The target is an acyl-CoA thioesterase from Acidobacteriota.

Target sequence: MHGYPLVVPIQVRWRDLDPLDHVNNAVFVTYLEYARIRAWQRFLEYSRGSDVPFVVARIAIDYRRPIRLTDEVKVGVRTARVGRRSFTYEYRIEASGELAAEAESVQVLVDHAGGRTVEVPPEMRRALEEMRGDQD

Starting minibinder sequence: HVRVLNERAEATRAPDGKGALLRLSVTAETPEGRRTLEAERFSPNWPDSNEPLYSFAKEFQAAAERALGLR

Predicted complex (target, then binder):
């Protein structure tokens, strides 16, 4: 998947389907969540001592075509922006090599108690910047 | 005769961190021209559950189909 440093395969489940045999649009949010977990695991592998929790402040998804049970589904993840206290991922969902959805999410860093926003640490900022991919 | 061009979903967390505003839209080409239908709903349970988004999406899809003449 061009321009996306992280590509996560998704197993479509029978229970994901609506009565029209298409993946329910709300389930796409779950695919993004799984891809974000995989991005976090990659970050932990490349970062030492930078264990700052975050919350998802916003998700937006544009649906381009339905996904069916028989599709091979992949989610590409890249960093779109790194702010002072937040970062934005962009996502591309492909179904059998065709564009199914485009999405973004905004994550805000919080202290371990979850009550205050905190700045993106230098190590985390560097790791996020390495995940930008091709955004032209 | 009616062609869906785009569907969009958004969830934005409330400033107090409790719940989210959900926004849904569909844009379609119709014989009368291009139409965009939108709806929004507050969910006090996001991000603890995506079920309110699922329910809202089903309701919105049904309402949009009626408004666009899809049956």
């Amino acid at each position: 998947m061009h321009g996306y440093p992280l590509v996560v395969p998704i197993q479509v489940r029978w229970r994901d389907l609506d009565p029209l045999d298409h993946v329910n649009n709300a389930v796409f949010v779950t695919y993004l969540e799984y891809a974000r977990i995989r991005a976090w695991q990659r970050f932990l592998e490349y970062s030492r001592g930078s264990d700052v929790p975050f919350v998802v402040a916003r998700i937006a998804i544009d649906y381009r075509r339905p996904i069916r049970l028989t599709d091979e589904v992949k989610v590409g993840v890249r960093t779109a922006r790194v702010g002072r206290r937040s970062f934005t991922y962009e996502y591309r969902i492909e179904a059998s090599g065709e564009l199914a959805a485009e999405a973004e999410s905004v994550q805000v860093l919080v202290d371990h108690a979850g009550g205050r926003t905190v700045e993106v640490p230098p190590e985390m900022r560097r790791a996020l910047e390495e995940m930008r991919g091709d955004q032209d | 005769h009616v062609r869906v061009l785009n569907e969009r979903a958004e969830a934005t967390r409330a400033p107090d961190g409790k719940g989210a505003l959900l926004r849904l839209s569909v844009t379609a080409e119709t014989p009368e021209g291009r139409r965009t239908l939108e709806a929004e709903r507050f969910s006090p349970n996001w991000p603890d559950s995506n079920e309110p988004l699922y329910s809202f999406a089903k309701e919105f899809q049904a309402a949009a189909e009626r408004a666009l003449g899809l049956r």

All structures and binding outcomes here are computational predictions, and none has been measured in an experiment.

## Variant 1: W46Y + Y54Q

W46Y + Y54Q underperforms the starting design in silico, so that design remains the parent, the best so far on which each variant is built. The binder's loop residue W46 rests against target V56 and I59, and its helix residue Y54 against target A26. Y46 finds no lasting contact, and Q54 only grazes A26. Lost nonpolar packing is the likely cost, though it cannot be assigned to either substitution alone.

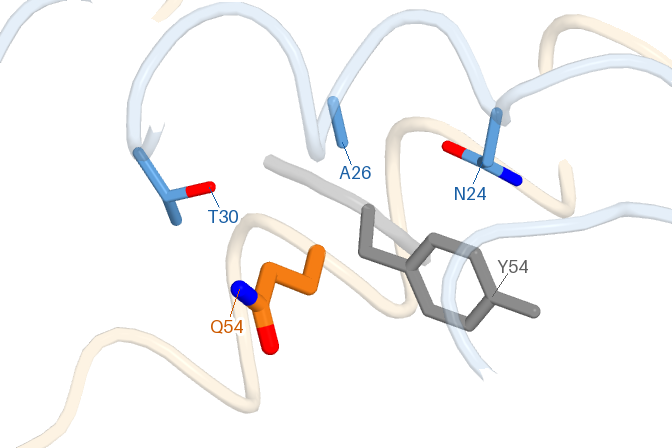
Y54Q is shown with the old side chain in gray, the new one in orange, and target N24, A26 and T30 in blue. The close-ups each come from a single predicted structure, whose polar contacts are dashed; some don't hold up in repeat predictions, and the text doesn't count them.

## Variant 2: N50S

N50S is predicted to stabilize the complex and is carried forward. In the binder's loop, N50 only brushes target V29 and T30, and S50 has no steady partner. Elsewhere, binder R13 gains a hydrogen bond to the backbone of target V56. The contacts at position 50 do not explain the benefit, which may be indirect.

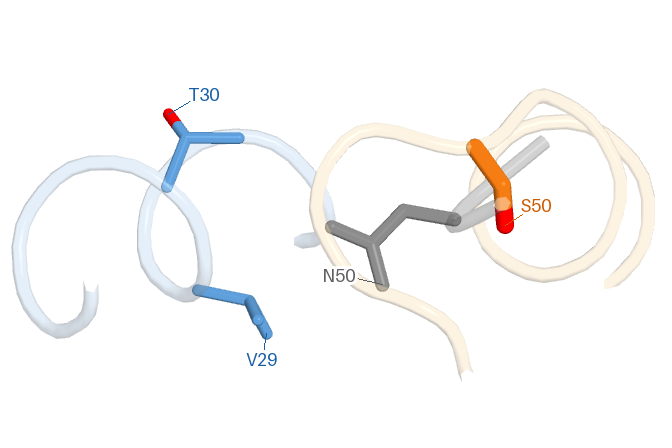
N50S is shown with target V29 and T30.

## Variant 3: N6A + E7I

With N6A + E7I, the design underperforms the parent in silico. On the binder's first strand, N6 hydrogen-bonds to target D62 and R64, and E7 to target N25. Nonpolar side chains cannot make these bonds, although I7 keeps the backbone pairing and packing with target Y63. Binder A9 and L53 also lose their packing against target Y63 and A26, respectively. Any of these losses could contribute.

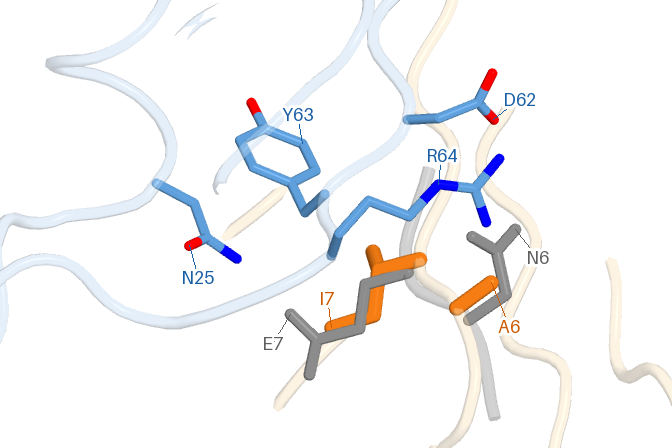
N6A + E7I is shown with target N25, D62, Y63 and R64.

## Variant 4: A57V

A57V outperforms the parent in silico and takes its place. Alanine at this position in the binder's helix makes no stable contact, whereas valine reaches target N25 and A26, probably filling a gap with its extra methyl groups. Nearby contacts shift too. Binder W46 trades packing on target V56 for a hydrogen bond to its backbone, binder S50 bonds to target E33, and binder Y54 exchanges target N24 for V27.

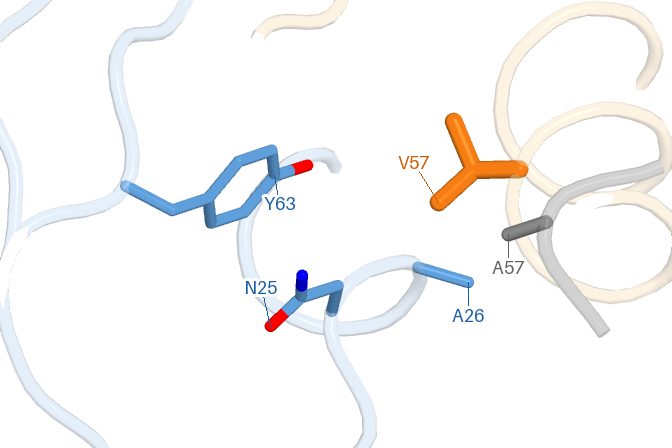
A57V is shown with target N25, A26 and Y63.

## Variant 5: A9G

The substitution A9G is predicted to destabilize the complex. Either residue pairs through its backbone with target I61, but glycine is more flexible and generally suits a β-strand less well. A looser strand might explain why binder W46 and S50 lose their hydrogen bonds to target V56 and E33. The parent keeps A9.

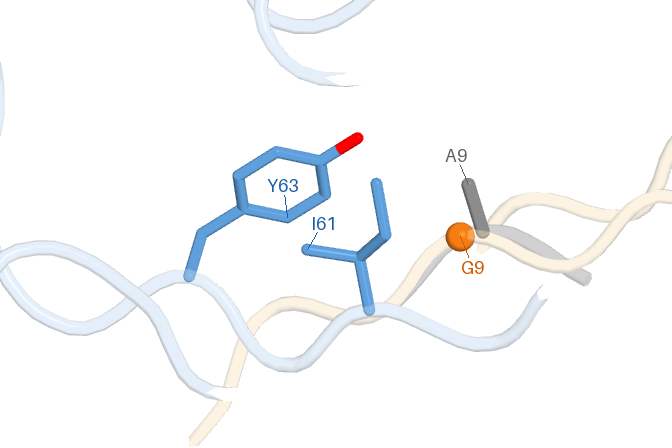
A9G is shown with target I61 and Y63.

## Variant 6: S50F + Y54F

S50F + Y54F roughly matches the parent in silico and is not kept. In the binder's loop, S50 touches target V29 and hydrogen-bonds to target E33, while F50 lies against target V56 instead, perhaps an even trade. In the helix, F54 covers target A26, V27 and T30 just as Y54 does, suggesting that the ring matters more than its hydroxyl.

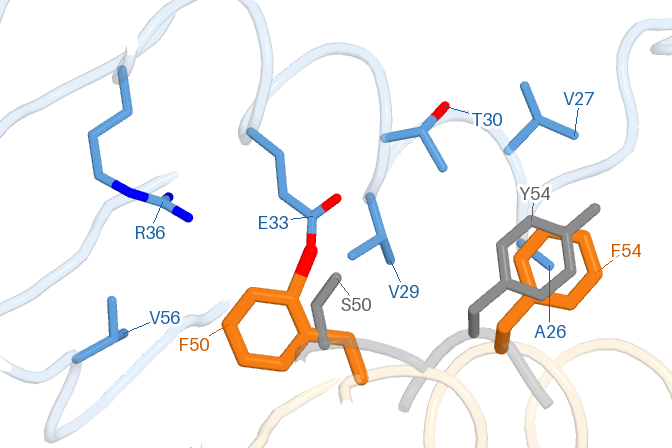
S50F + Y54F is shown with target A26, V27, V29, T30, E33, R36 and V56.

## Variant 7: R13E + Y54V

R13E + Y54V is predicted to destabilize the complex severely. In the parent, R13 pairs with the backbone of target A57 and leans on target V55 and A57, while Y54 covers part of the target helix. The variant cannot be placed reliably on the target, so its contacts are unknown. The charge reversal, the loss of the ring, or both could be responsible.

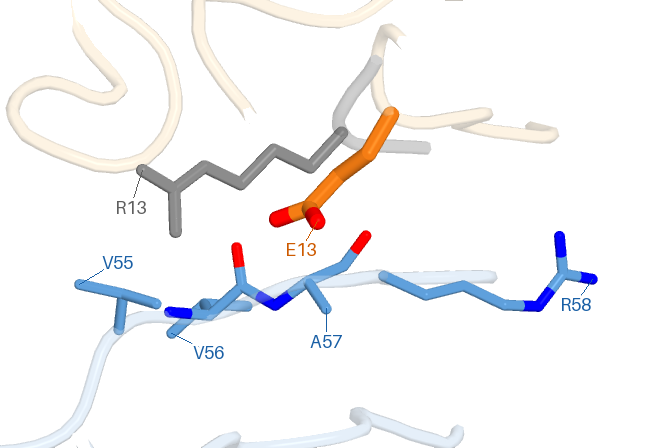
R13E is shown with target V55, V56, A57 and R58, with the variant overlaid on the parent's pose.

## Variant 8: A11V + Q61V

The pair A11V + Q61V underperforms by a wide margin in silico. On the binder's strand, V11 retains alanine's backbone pairing with target I59. On its helix, Q61 packs against target N25 and hydrogen-bonds to that residue's backbone, whereas the shorter, nonpolar V61 loses touch with the target. The hydrogen bonds from binder W46 and S50 disappear as well. Losing the glutamine is a plausible cause, but added bulk at position 11 may share the blame.

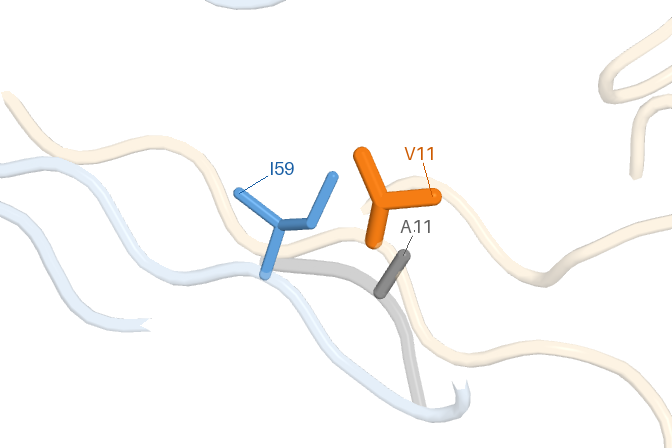
A11V is shown with target I59.

## Variant 9: E10R + R13L

For E10R + R13L, the prediction is a strongly destabilized complex. The parent's E10 forms a salt bridge with target R58, and its R13 lies against target V55 and A57. No trustworthy binding pose emerges for the variant. Arginine at position 10 would put like charges together, but its effect cannot be separated here from that of R13L.

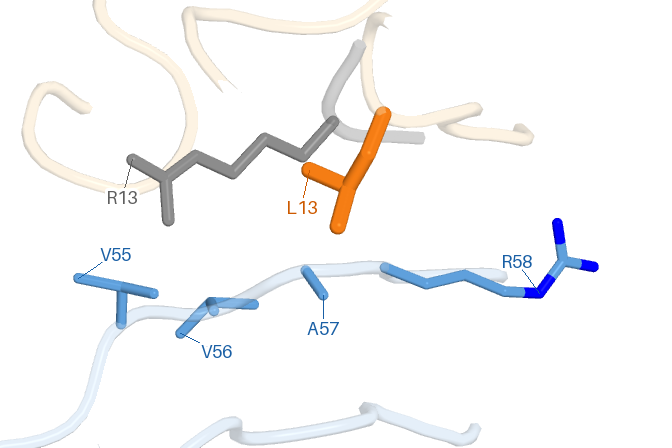
R13L is shown with target V55, V56, A57 and R58, with the variant overlaid on the parent's pose.

## Variant 10: A9S + E10D

A9S + E10D leaves predicted stability about unchanged, and the parent stays. Binder S9 keeps the backbone pairing with target I61 and adds a hydrogen bond and packing with target Y63. Binder D10, though shorter than glutamate, still forms the salt bridge with target R58. Charge therefore seems more important than length at position 10.

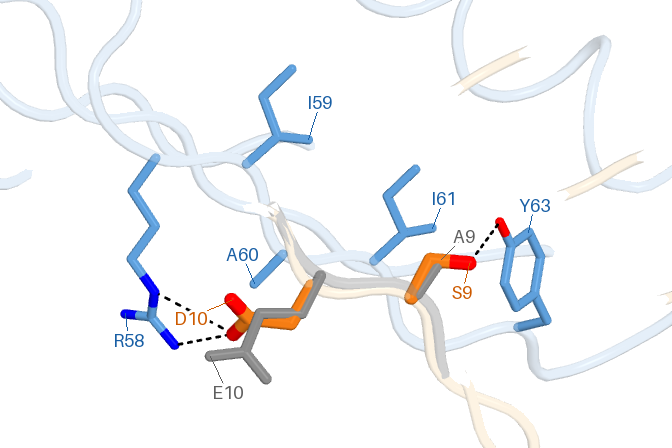
A9S + E10D is shown with target R58, I59, A60, I61 and Y63.

## Variant 11: E7G + R13L

E7G + R13L outperforms the parent in silico, and both substitutions are carried forward. Binder G7 gives up glutamate's hydrogen bond to target N25 and its packing on target Y63, keeping only the backbone pairing with Y63. Binder L13 still pairs with and packs against target A57, but no longer reaches target V55.

These contacts do not account for the gain, and neither substitution can claim it alone. Leucine is evidently acceptable at position 13 in this setting, which points toward E10R as the trouble in variant 9.

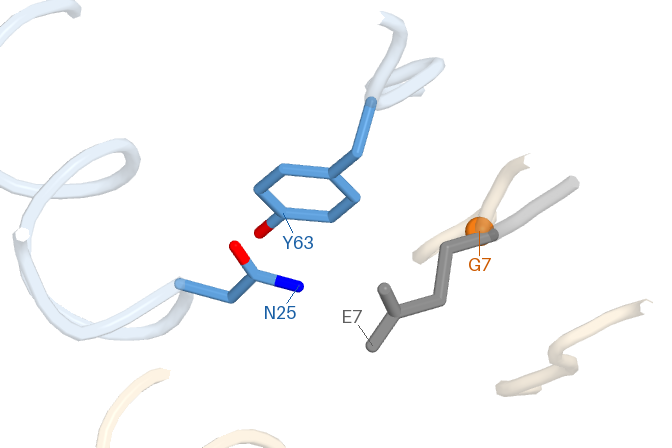
E7G is shown with target N25 and Y63.

## Variant 12: D48N + E65Q

Together, D48N + E65Q are predicted to stabilize the complex, giving a new parent. In the binder's loop, D48 has no steady partner, whereas N48 hydrogen-bonds to the backbone of target F54 and V56. In the helix, E65 sits near the like charge of target D18, while Q65 hydrogen-bonds to it and still packs against target L20. Binder L70 now reaches L20 too.

Each substitution turns a carboxylate into a neutral amide that can donate hydrogen bonds. That plausibly suits both sites, although their separate contributions are unknown.

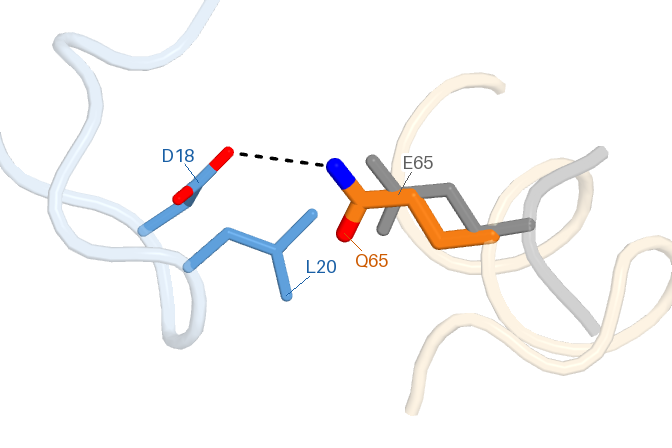
E65Q is shown with target D18 and L20.

## Variant 13: L13K + L70G

The variant L13K + L70G underperforms in silico. Binder K13 engages target A57 as leucine does, but G70 has no side chain to lay against target L20. Binder Q65 and R71 also lose their packing on target L20 and P19, respectively. The losses cluster at this target loop, making L70G the likelier cause without proving it.

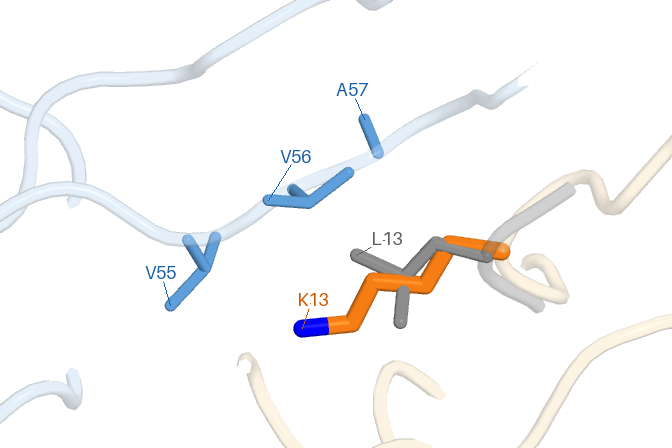
L13K is shown with target V55, V56 and A57.

## Variant 14: N6W + V57Q

N6W + V57Q is predicted to destabilize the complex greatly. Binder position 6 only skims target Y63 and R64 with either side chain. Q57 keeps valine's contact with target A26 and adds a hydrogen bond to target Y63, but stops packing against target N25. Farther along the helix, binder Q61 and Q65 lose packing on target N25 and L20. A longer, polar residue at 57 may unseat the helix, though an effect of W6 is not excluded.

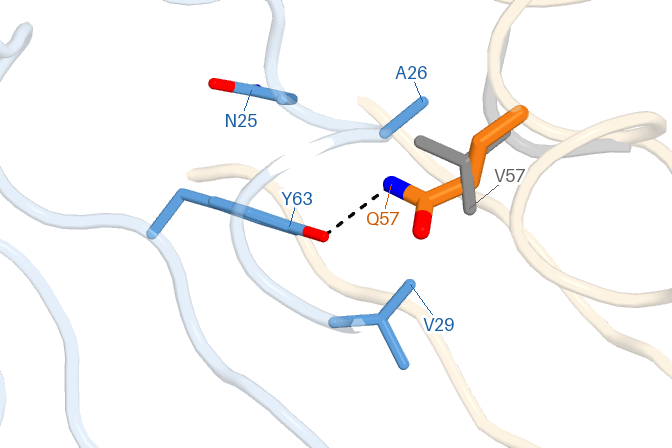
V57Q is shown with target N25, A26, V29 and Y63.

## Variant 15: E10R

On its own, E10R underperforms the parent in silico. The salt bridge to target R58 gives way to neighboring positive charges, and binder T12 loses its hydrogen bond to the same arginine. Binder R10 does gain a salt bridge with target D62 and a hydrogen bond to the backbone of target I61, but these apparently fail to compensate.

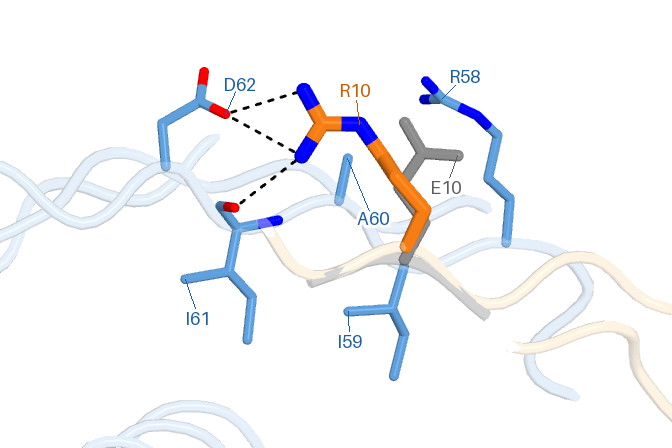
E10R is shown with target R58, I59, A60, I61 and D62.

## Variant 16: R8S

R8S is predicted to destabilize the complex. On the binder's strand, R8 forms a salt bridge with target D62 while lying near the positive charge of target R58. Serine removes both interactions and makes only glancing contact with target I61, D62 and Y63. The attraction seems to be worth more than the repulsion costs, although contacts lost by binder N48, Q65 and R71 may also matter.

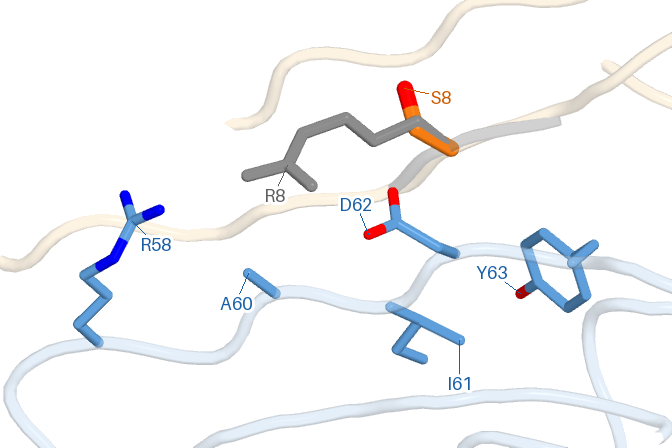
R8S is shown with target R58, A60, I61, D62 and Y63.

## Variant 17: G7V

With G7V, the design underperforms the parent heavily in silico. Valine keeps the backbone pairing with target Y63 and adds packing against it. However, binder Q61 and Q65 lose their hydrogen bonds to target D18, and Q65 leaves target L20. Valine usually suits β-strands, but here its branched side chain may disturb how the binder's helix meets the target loop.

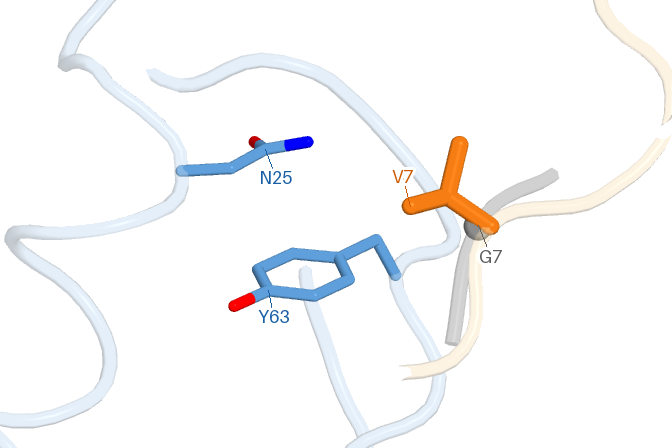
G7V is shown with target N25 and Y63.

## Variant 18: G7Q + A11E

G7Q + A11E is predicted to destabilize the complex. Binder Q7 recovers the hydrogen bond to target N25 and the packing on target Y63 seen with glutamate, and E11 keeps the backbone pairing with target I59. Meanwhile, binder Q61 loses its hydrogen bonds to target D18 and N25, and binder W46 its bond to target V56. A side chain at position 7 may again interfere with the helix contacts, but A11E could also contribute.

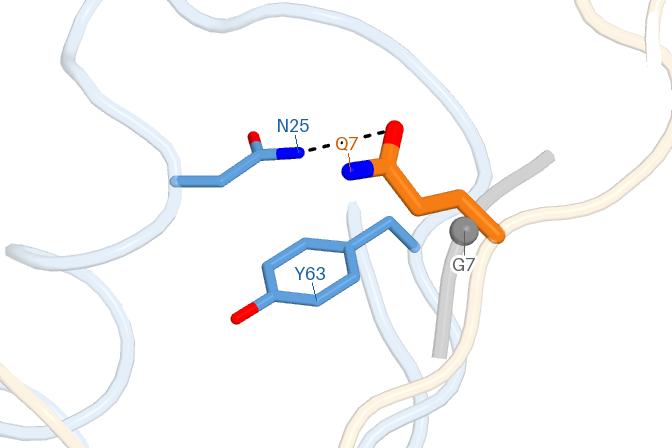
G7Q is shown with target N25 and Y63.

## Variant 19: S50E + V57W

S50E + V57W underperforms the parent sharply in silico. Binder S50 makes only faint contacts, whereas E50 forms a salt bridge with target R36 at the price of approaching the like charge of target E33. Binder W57 packs against target Y63 in addition to N25 and A26. Yet binder N48 loses its hydrogen bonds to the target backbone, and binder T12 its bond to target R58. The bulky ring, the new charge, or both may shift the binder.

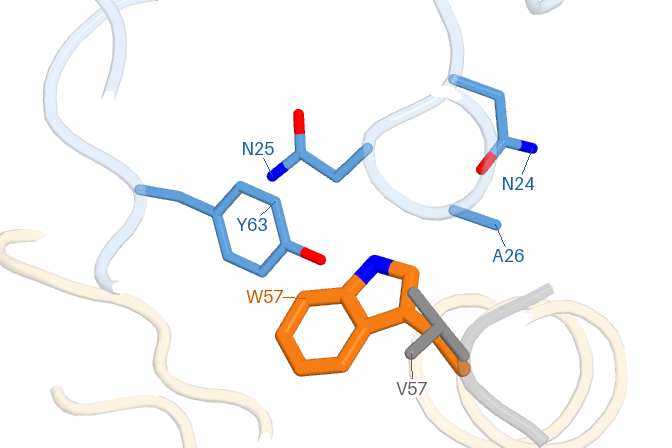
V57W is shown with target N24, N25, A26 and Y63.

## The final design

The best design is variant 12, which carries N50S + A57V + E7G + R13L + D48N + E65Q. It far outperforms the starting design in silico, and its interface is predicted with confidence.

Final sequence: HVRVLNGRAEATLAPDGKGALLRLSVTAETPEGRRTLEAERFSPNWPNSSEPLYSFVKEFQAAAQRALGLR

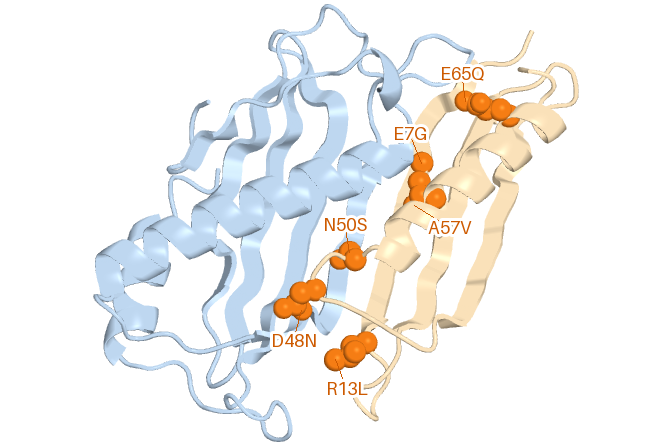
The final complex is shown with the target in pale blue, the binder in pale orange, and side chains that differ from the start as orange spheres.

## What this target wants from a binder

The predictions favor a binder strand whose positions 7, 9, 11 and 13 pair through the backbone with target Y63, I61, I59 and A57. Glycine is favored at 7, where valine is very costly, but not at 9, where alanine serves and serine appears tolerated. Alanine is the best-supported choice at 11 and leucine works at 13, though neither position is varied alone. Between them, charges should complement the target, with arginine at 8 for target D62 and an acidic residue at 10 for target R58.

On the binder's helix, the favored arrangement sets L53 against target V29 and I59, an aromatic ring at 54 over target A26, V27 and T30, and a compact valine at 57 against target N25 and A26. Glutamines at 61 and 65 hydrogen-bond to target D18, while binder L70 and R71 cover target L20 and P19. In the binder's loop, tryptophan at 46 and asparagine at 48 bond to the target backbone around V56, and serine is preferred to asparagine at 50.

The predictions argue against a positive charge at binder position 10 and against losing the arginine at 8. More tentatively, because the evidence comes from paired substitutions, they disfavor acids at 48 and 65, long or bulky residues at 57, and removing the ring at 54, the amide at 61 or the leucine at 70. An added contact is no guarantee of better predicted binding, since several variants gain one locally while losing others across the interface.